Designing a minibinder for a Hoylesella DUF1735 protein

A loop tryptophan, flanked by other aromatic rings, marks the binding site on the target, a DUF1735 domain-containing protein from Hoylesella.

Target sequence: MMNSIKRKTTGILMLATLLLCACVDDYTYRGASLSGEGNAFIVGNAVTTLGFRPGDPLTFTVTVQRPDSSEAGTVHLTTGSSIVTVPEAISFAKGEGRKTVTLPFQSQEATTDTVKISVAPTDASNYGITSTTYILKHYKVHHVDYVSAWFGKTWNNLEMLEAGNGNYRFTIPLTDANGKAFQPIDLYKRADGSIYVYPQDVYAARSNKGDIVALRVVGNWKGDASRLYSDADIAKVSALAGGYNSHDDAFYLNFAWYGPNYGWWGWNDEKFYFLD

Starting binder, a helical protein of 94 residues: SAEELERLFKELGSAEEAERALSEFVEEYVKKYPEDRDSVARIVGDGFGRMFYVYITEGDDDEAFRVAAEYLAENLTPRQLRELLEFVREYAKR

Predicted structure:
Amino acid sequence: MMNSIKRKTTGILMLATLLLCACVDDYTYRGASLSGEGNAFIVGNAVTTLGFRPGDPLTFTVTVQRPDSSEAGTVHLTTGSSIVTVPEAISFAKGEGRKTVTLPFQSQEATTDTVKISVAPTDASNYGITSTTYILKHYKVHHVDYVSAWFGKTWNNLEMLEAGNGNYRFTIPLTDANGKAFQPIDLYKRADGSIYVYPQDVYAARSNKGDIVALRVVGNWKGDASRLYSDADIAKVSALAGGYNSHDDAFYLNFAWYGPNYGWWGWNDEKFYFLD
Amino acid sequence: SAEELERLFKELGSAEEAERALSEFVEEYVKKYPEDRDSVARIVGDGFGRMFYVYITEGDDDEAFRVAAEYLAENLTPRQLRELLEFVREYAKR
Repeated sequence: MMNSIKRKTTGILMLATLLLCACVDDYTYRGASLSGEGNAFIVGNAVTTLGFRPGDPLTFTVTVQRPDSSEAGTVHLTTGSSIVTVPEAISFAKGEGRKTVTLPFQSQEATTDTVKISVAPTDASNYGITSTTYILKHYKVHHVDYVSAWFGKTWNNLEMLEAGNGNYRFTIPLTDANGKAFQPIDLYKRADGSIYVYPQDVYAARSNKGDIVALRVVGNWKGDASRLYSDADIAKVSALAGGYNSHDDAFYLNFAWYGPNYGWWGWNDEKFYFLD
Repeated sequence: SAEELERLFKELGSAEEAERALSEFVEEYVKKYPEDRDSVARIVGDGFGRMFYVYITEGDDDEAFRVAAEYLAENLTPRQLRELLEFVREYAKR
């Protein structure tokens, strides 16, 4: 079964979109008419997480806005990171209040890097976000045979992405009748080989009959975990889902499945055998 | 029998209603037979997972009912299956 996350085009499309923004510097944001000079800020979230597949160009974008675009000018970015290249200055043409730049970075597969990009203090606004953190996940792609006791299915040669710091990620390769795919599931392997799964939604769609059908993966279903029938019970769940078995080169996990409209749906063994 | 359970699920009219009935059955059955909790919850949960798979991938309630009924009839004890059949019959009247 082909998984949409496996397609190189997903990563390339995201990065190509970033590059296209950098090539169109005629775009101007004309916000409020402020008379400040060089009071610049970063557009977007204070923290952004980005994923990169093997072979993807290692770049990301930063969008800088200045409130006063009446004259040409420059804005300087700084970083304390040794892995990111920032331009010496960002040039704005007269009338240009918003510009997106592409920043290349260096990273190894199976690594997560945290990078902070700031507007230089002399150019920084007293308001807005003048510093943004980027969490850059550079995936290593593993392949596994996934044996799901709960679904009663085996999916062969399924991608398992490794982001570093024990983070693994996979997607159940299902689409519903309307073409909606499942969301990825994150796993967290610790140094001792234990693996944790925290509550996360993996599928929700309105059925053909107008109802919401949802599936949720919650923590390990062990011992008294048999009482996980409500949202309050789920909040008490240990996140421990199982562990890595070095003899079999496998993740042996146990998921508790949850439907938000119906409560607890069951649990069983979920096994992932790593392929060479 | 699998045939009777499948027929009762069809009377419920949708895979979603069958899912709701199964969930409520487990809650009520465990009150009556707490010693069976792990057994019935696991088997019904696995039946639900198989029904859910068919329901979302094919949109075919009849096939979902057939798959679930076959699995439940093959794996539940006679008492568990009898109690399930009785529960779904009453559920269908609601």

That tryptophan is W150. Binder helix 3 lies against it and the target's strand tryptophans W264, W265 and W267, while helix 2 reaches target Y262. All structures and binding effects here are computed, not measured. Each variant mutates the parent sequence, meaning the best binder so far.

1. Problem: Binder D46, in helix 3, hydrogen-bonds to target N268. What does D46->A do? Solution: Predicted binding is much stronger, and this variant becomes the parent sequence. Alanine only grazes target A149, W150 and N268, and binder F52 loses its packing against target W265. Stripping water from a carboxylate beside W150 probably costs more than the hydrogen bond repays.

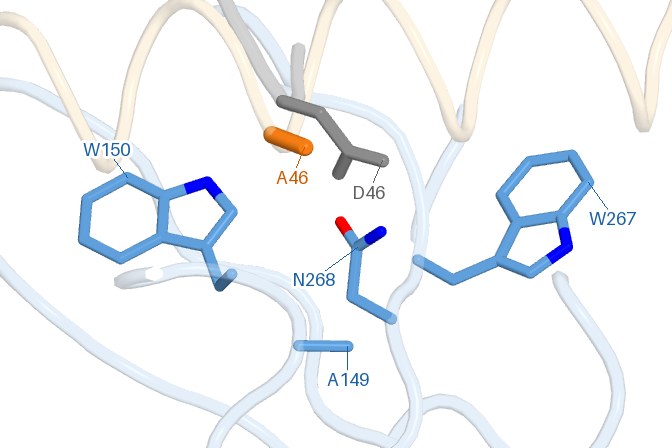
D46->A, with the old side chain in gray, the new one in orange, and target A149, W150, W267 and N268 in blue. Only one of the repeated predictions is pictured each time, with dashes for its possible hydrogen bonds; the text follows the consensus of the predictions, so the two can differ.

2. Problem: Binder I56, in helix 3, rests against target D176, F182 and Y203 and shares a backbone hydrogen bond with A177. How does I56->V fare? Solution: The mutation is predicted to be tolerated, and the parent sequence stays. Valine keeps all these contacts, while binder R37 gains a hydrogen bond to the backbone of target G223. A smaller beta-branched side chain appears to serve equally well.

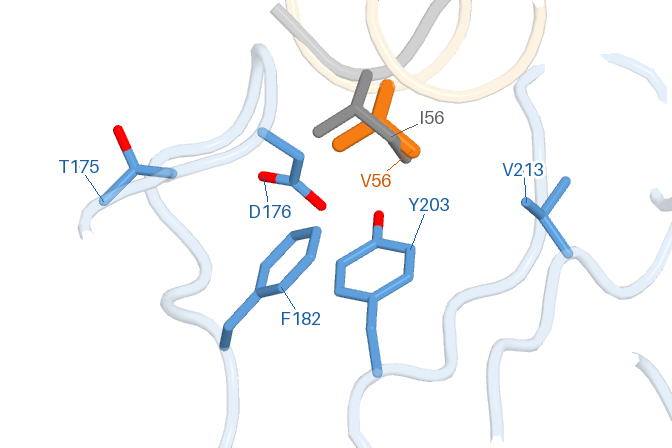
I56->V among target D176, F182 and Y203.

3. Problem: Binder E19, in helix 2, brushes target W265. What follows from E19->F? Solution: Predicted binding is improved, and F19 is carried forward. Phenylalanine makes no consistent target contact in this model, so the contacts do not explain the gain. Removing a charge near an aromatic surface may contribute.

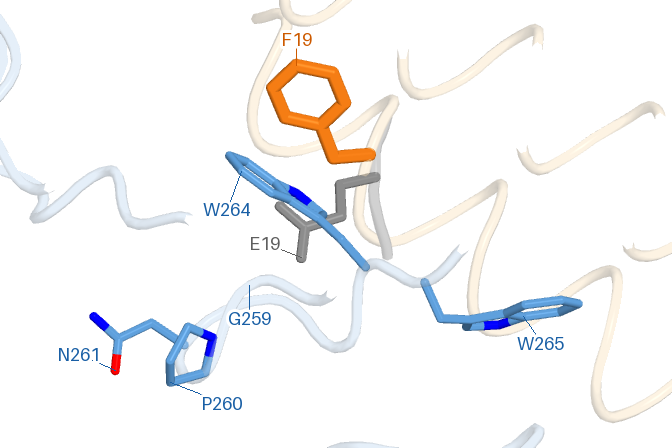
E19->F with target N261, W264 and W265.

4. Problem: Binder F19 has no settled partner, and A41, in helix 3, lightly touches target W267. What happens with F19->D and A41->G together? Solution: The variant is less likely to bind, by the model, and is dropped. D19 skims target Y262 and W265, and G41 skims A225, W264 and W267. Gains elsewhere, including a salt bridge from binder D61 to target K209, do not compensate. The restored negative charge or a helix loosened by glycine could be responsible.

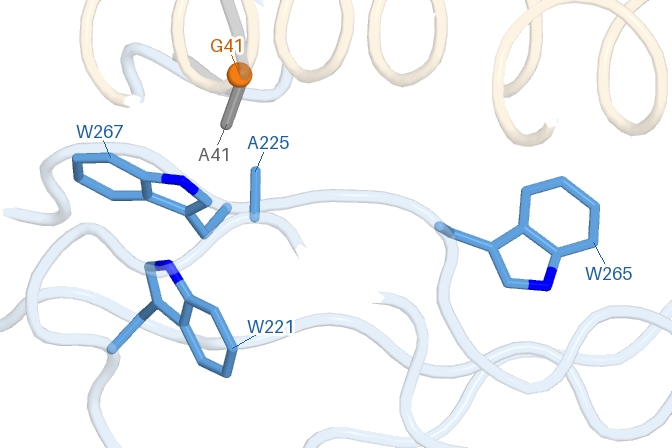
A41->G with target A225, W265 and W267.

5. Problem: Binder R50, in helix 3, hydrogen-bonds to the backbone of target A149, while F19 lacks a regular contact. How do F19->R and R50->E affect the design? Solution: Predicted binding is far weaker, so neither is kept. R19 lies against target Y262, but E50 loses the hydrogen bond and only grazes target W150, F151 and G152. Glutamate cannot donate a hydrogen bond to a backbone carbonyl, a plausible cause, although the two mutations are not separated.

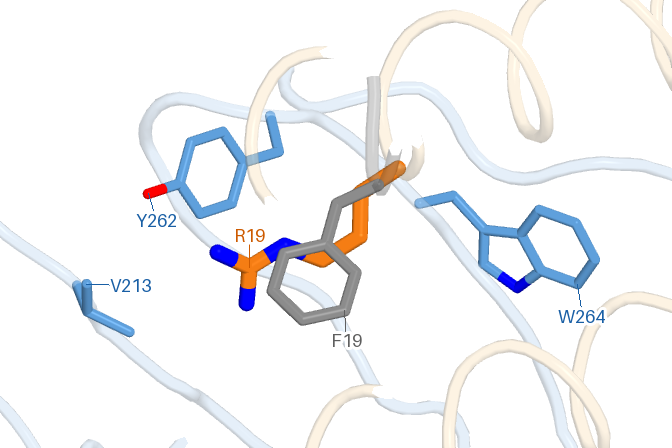
F19->R with target V213, Y262 and W264.

6. Problem: Binder G49, in helix 3, makes faint contact with target W150 and F151. What is the effect of G49->M? Solution: It is predicted to be damaging, and glycine stays. Methionine packs against target W150, F151, L215 and W257, and binder R50 gains a hydrogen bond to the W150 backbone. However, binder G45 loses its backbone hydrogen bond to W150, and binder F52 and E16 lose packing against W150 and Y262, respectively. The added bulk probably disturbs the close seating of the helix.

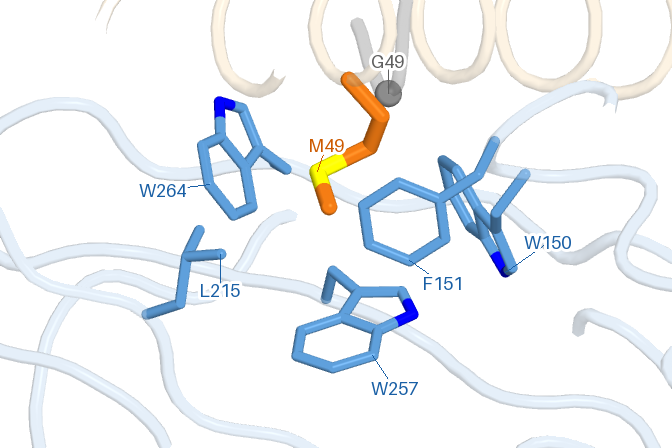
G49->M among target W150, F151, L215 and W257.

7. Problem: In binder helix 3, R37 hydrogen-bonds to the backbone of target G223, and A41 brushes target W267. What comes of R37->G with A41->Q? Solution: Predicted binding is essentially unchanged, and the parent sequence stands. G37 has no lasting contact, whereas Q41 lies against target W264 and W267. Either the loss and gain offset each other, or neither matters much.

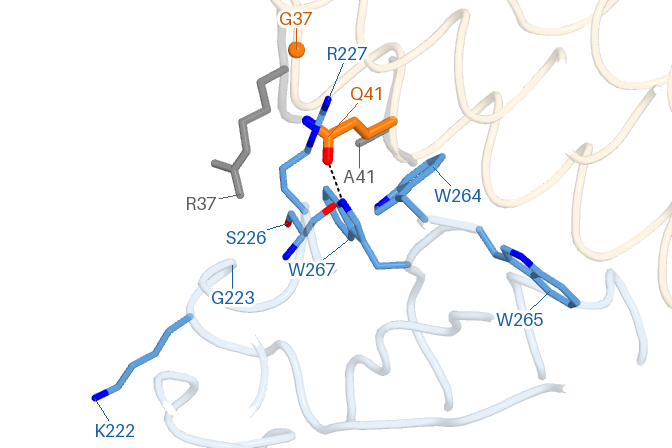
R37->G and A41->Q with target G223, S226, W264 and W267.

8. Problem: Binder F19 has no fixed contact, and R50 bonds to the backbone of target A149. Where do F19->V and R50->L leave the design? Solution: Predicted binding is sharply reduced, and both are discarded. The binder shifts on the target, with V19 just reaching W264 and L50 just reaching W150 and F151. As in variant 5, a large drop accompanies loss of the A149 bond. This implicates R50, though both variants also replace F19.

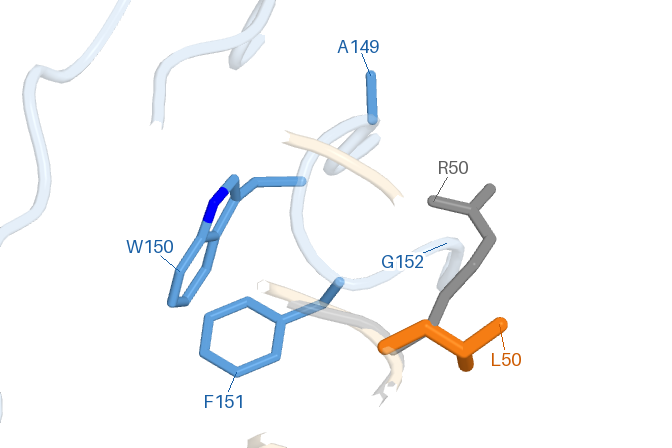
R50->L beside target A149, W150, F151 and G152.

9. Problem: Binder R42, in helix 3, forms a salt bridge with target D269 and a backbone hydrogen bond to N268. How does R42->L compare? Solution: The variant is about as likely to bind, by the model, and is not adopted. Leucine gives up the salt bridge but keeps the backbone bond, and binder A41 settles against target W267. The charge pair seems to contribute little.

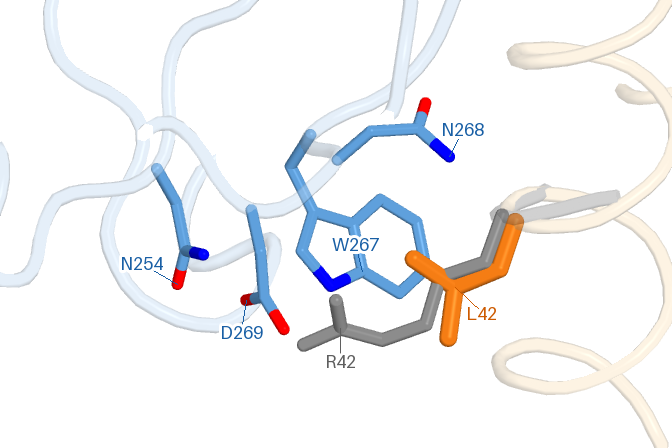
R42->L near target W267, N268 and D269.

10. Problem: Binder F48, in helix 3, rests against target W265, while F19 has no steady partner. What results from F19->W plus F48->Y? Solution: The pair is predicted to be tolerated, leaving the parent sequence in place. W19 packs against target V213 and Y262, and Y48 against target W150 and W264. Both positions appear to accept other aromatic rings, but the new contacts bring no net benefit.

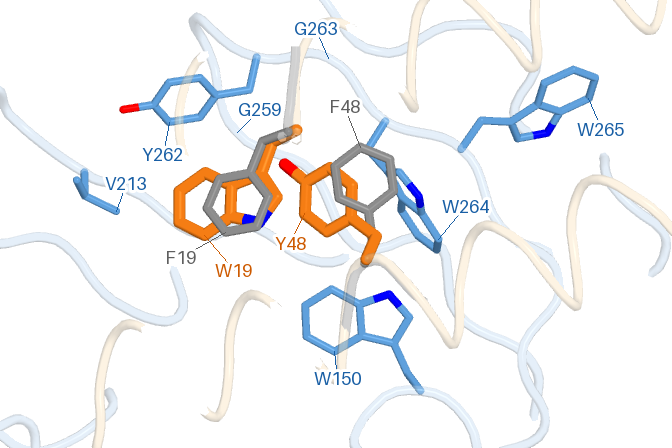
F19->W and F48->Y with target W150, V213, Y262 and W264.

11. Problem: Binder I56 sits against target F182 and Y203, with its backbone bonded to that of A177. What does I56->F change? Solution: Predicted binding is weaker, so isoleucine remains. The ring contacts target L174, T175, D176, F182 and Y203, but the backbone bond disappears and binder F52 loses its packing with Y203. Since valine preserves that bond, phenylalanine is probably too bulky to let the backbones meet.

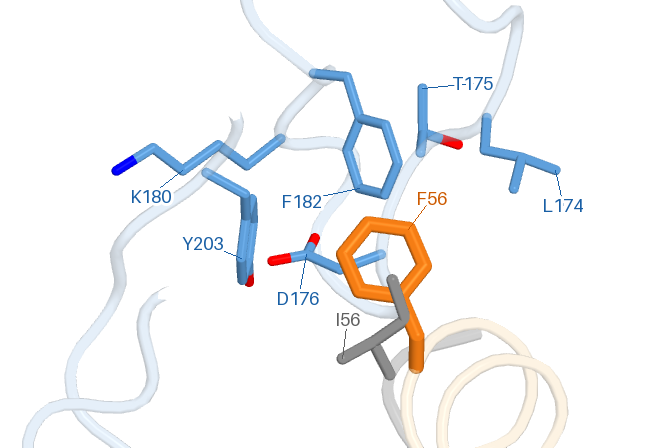
I56->F among target L174, T175, D176, F182 and Y203.

12. Problem: Binder A41 grazes target W267, and binder F48 packs against target W265. How do A41->F and F48->I fare together? Solution: The pair is predicted to be advantageous, and both enter the parent sequence. F41 packs against W267, I48 keeps the W265 contact, and binder I56 gains packing with target D176. Fuller coverage of W267 is a plausible reason, but neither mutation is tested alone.

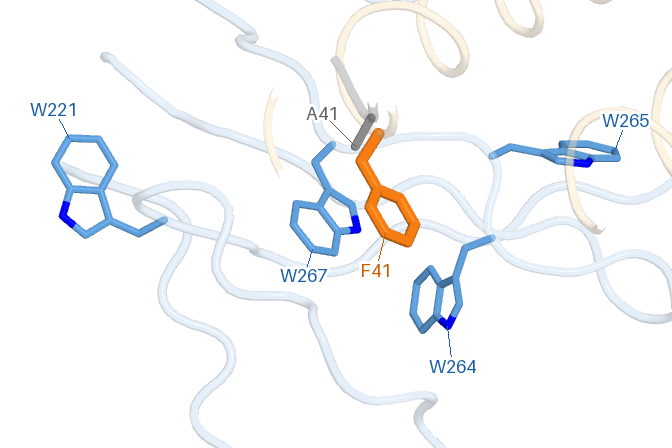
A41->F with target W221, W264, W265 and W267.

13. Problem: Binder R42 now contacts the target through a backbone hydrogen bond to N268. What does reversing its charge with R42->E do? Solution: Predicted binding stays about level, and arginine is retained. Glutamate makes the same bond. Together with the leucine result, this suggests that the side chain here matters little.

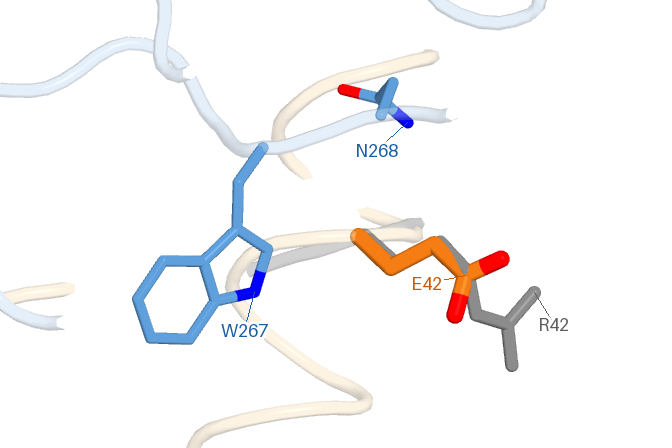
R42->E beside target W267 and N268.

14. Problem: Binder G13, in a loop, lightly touches target K209. What is the outcome of G13->E? Solution: Predicted binding is effectively unchanged, and the mutation is left out. Glutamate also only brushes K209, forming no salt bridge. The opposite charges probably remain too well hydrated to pair.

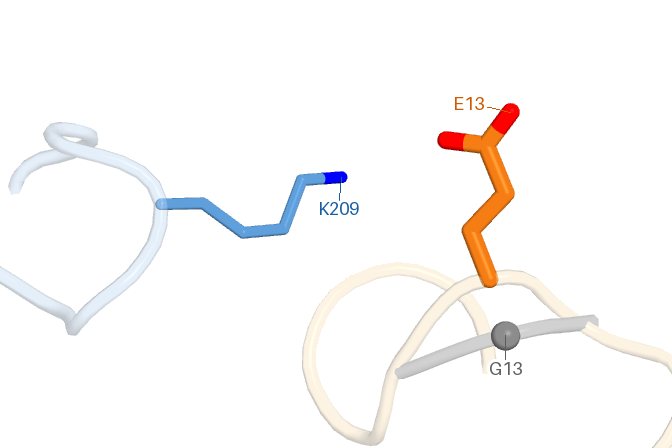
G13->E near target K209.

The best design overall is variant 12, which carries E19->F, A41->F, D46->A and F48->I. Its predicted binding is much stronger than that of the starting binder, and its interface is modelled with confidence.

Final sequence: SAEELERLFKELGSAEEAFRALSEFVEEYVKKYPEDRDSVFRIVGAGIGRMFYVYITEGDDDEAFRVAAEYLAENLTPRQLRELLEFVREYAKR

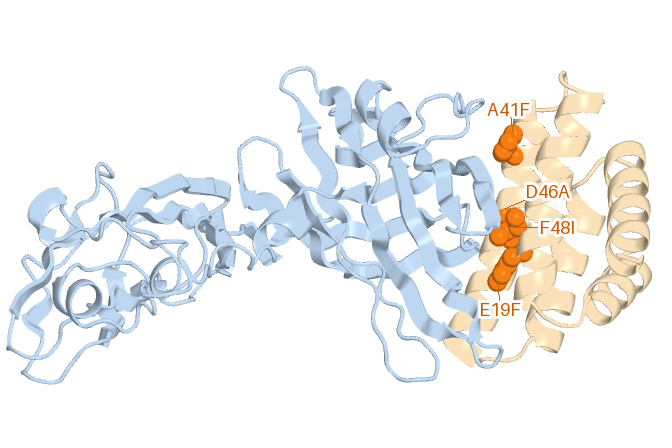
The final complex, with the target in pale blue, the binder in pale orange, and side chains that differ from the start as orange spheres.

The predictions favor a largely hydrophobic helix 3 seated closely on the target's aromatic surface. In the final model, binder F41 covers target W267 and binder I48 meets W265. Binder F52 lies among target W150, F182, Y203, L215 and W265, and binder Y53 against target F151, K153 and L174, although neither is varied. Hydrogen bonds involving backbone atoms appear to anchor the helix, linking binder G45, R50 and I56 to target W150, A149 and A177, respectively. From helix 2, binder F19 now packs against target Y262 and W265.

On the binder, the predictions favor alanine at 46, glycine at 49, isoleucine or valine at 56, an aromatic ring at 19, F41 paired with I48, and probably arginine at 50. Positions 13 and 42 tolerate the substitutions tried. The models argue against acidic side chains at 19 and 46, and against bulk at 49 or 56, where extra packing comes at the expense of a backbone hydrogen bond.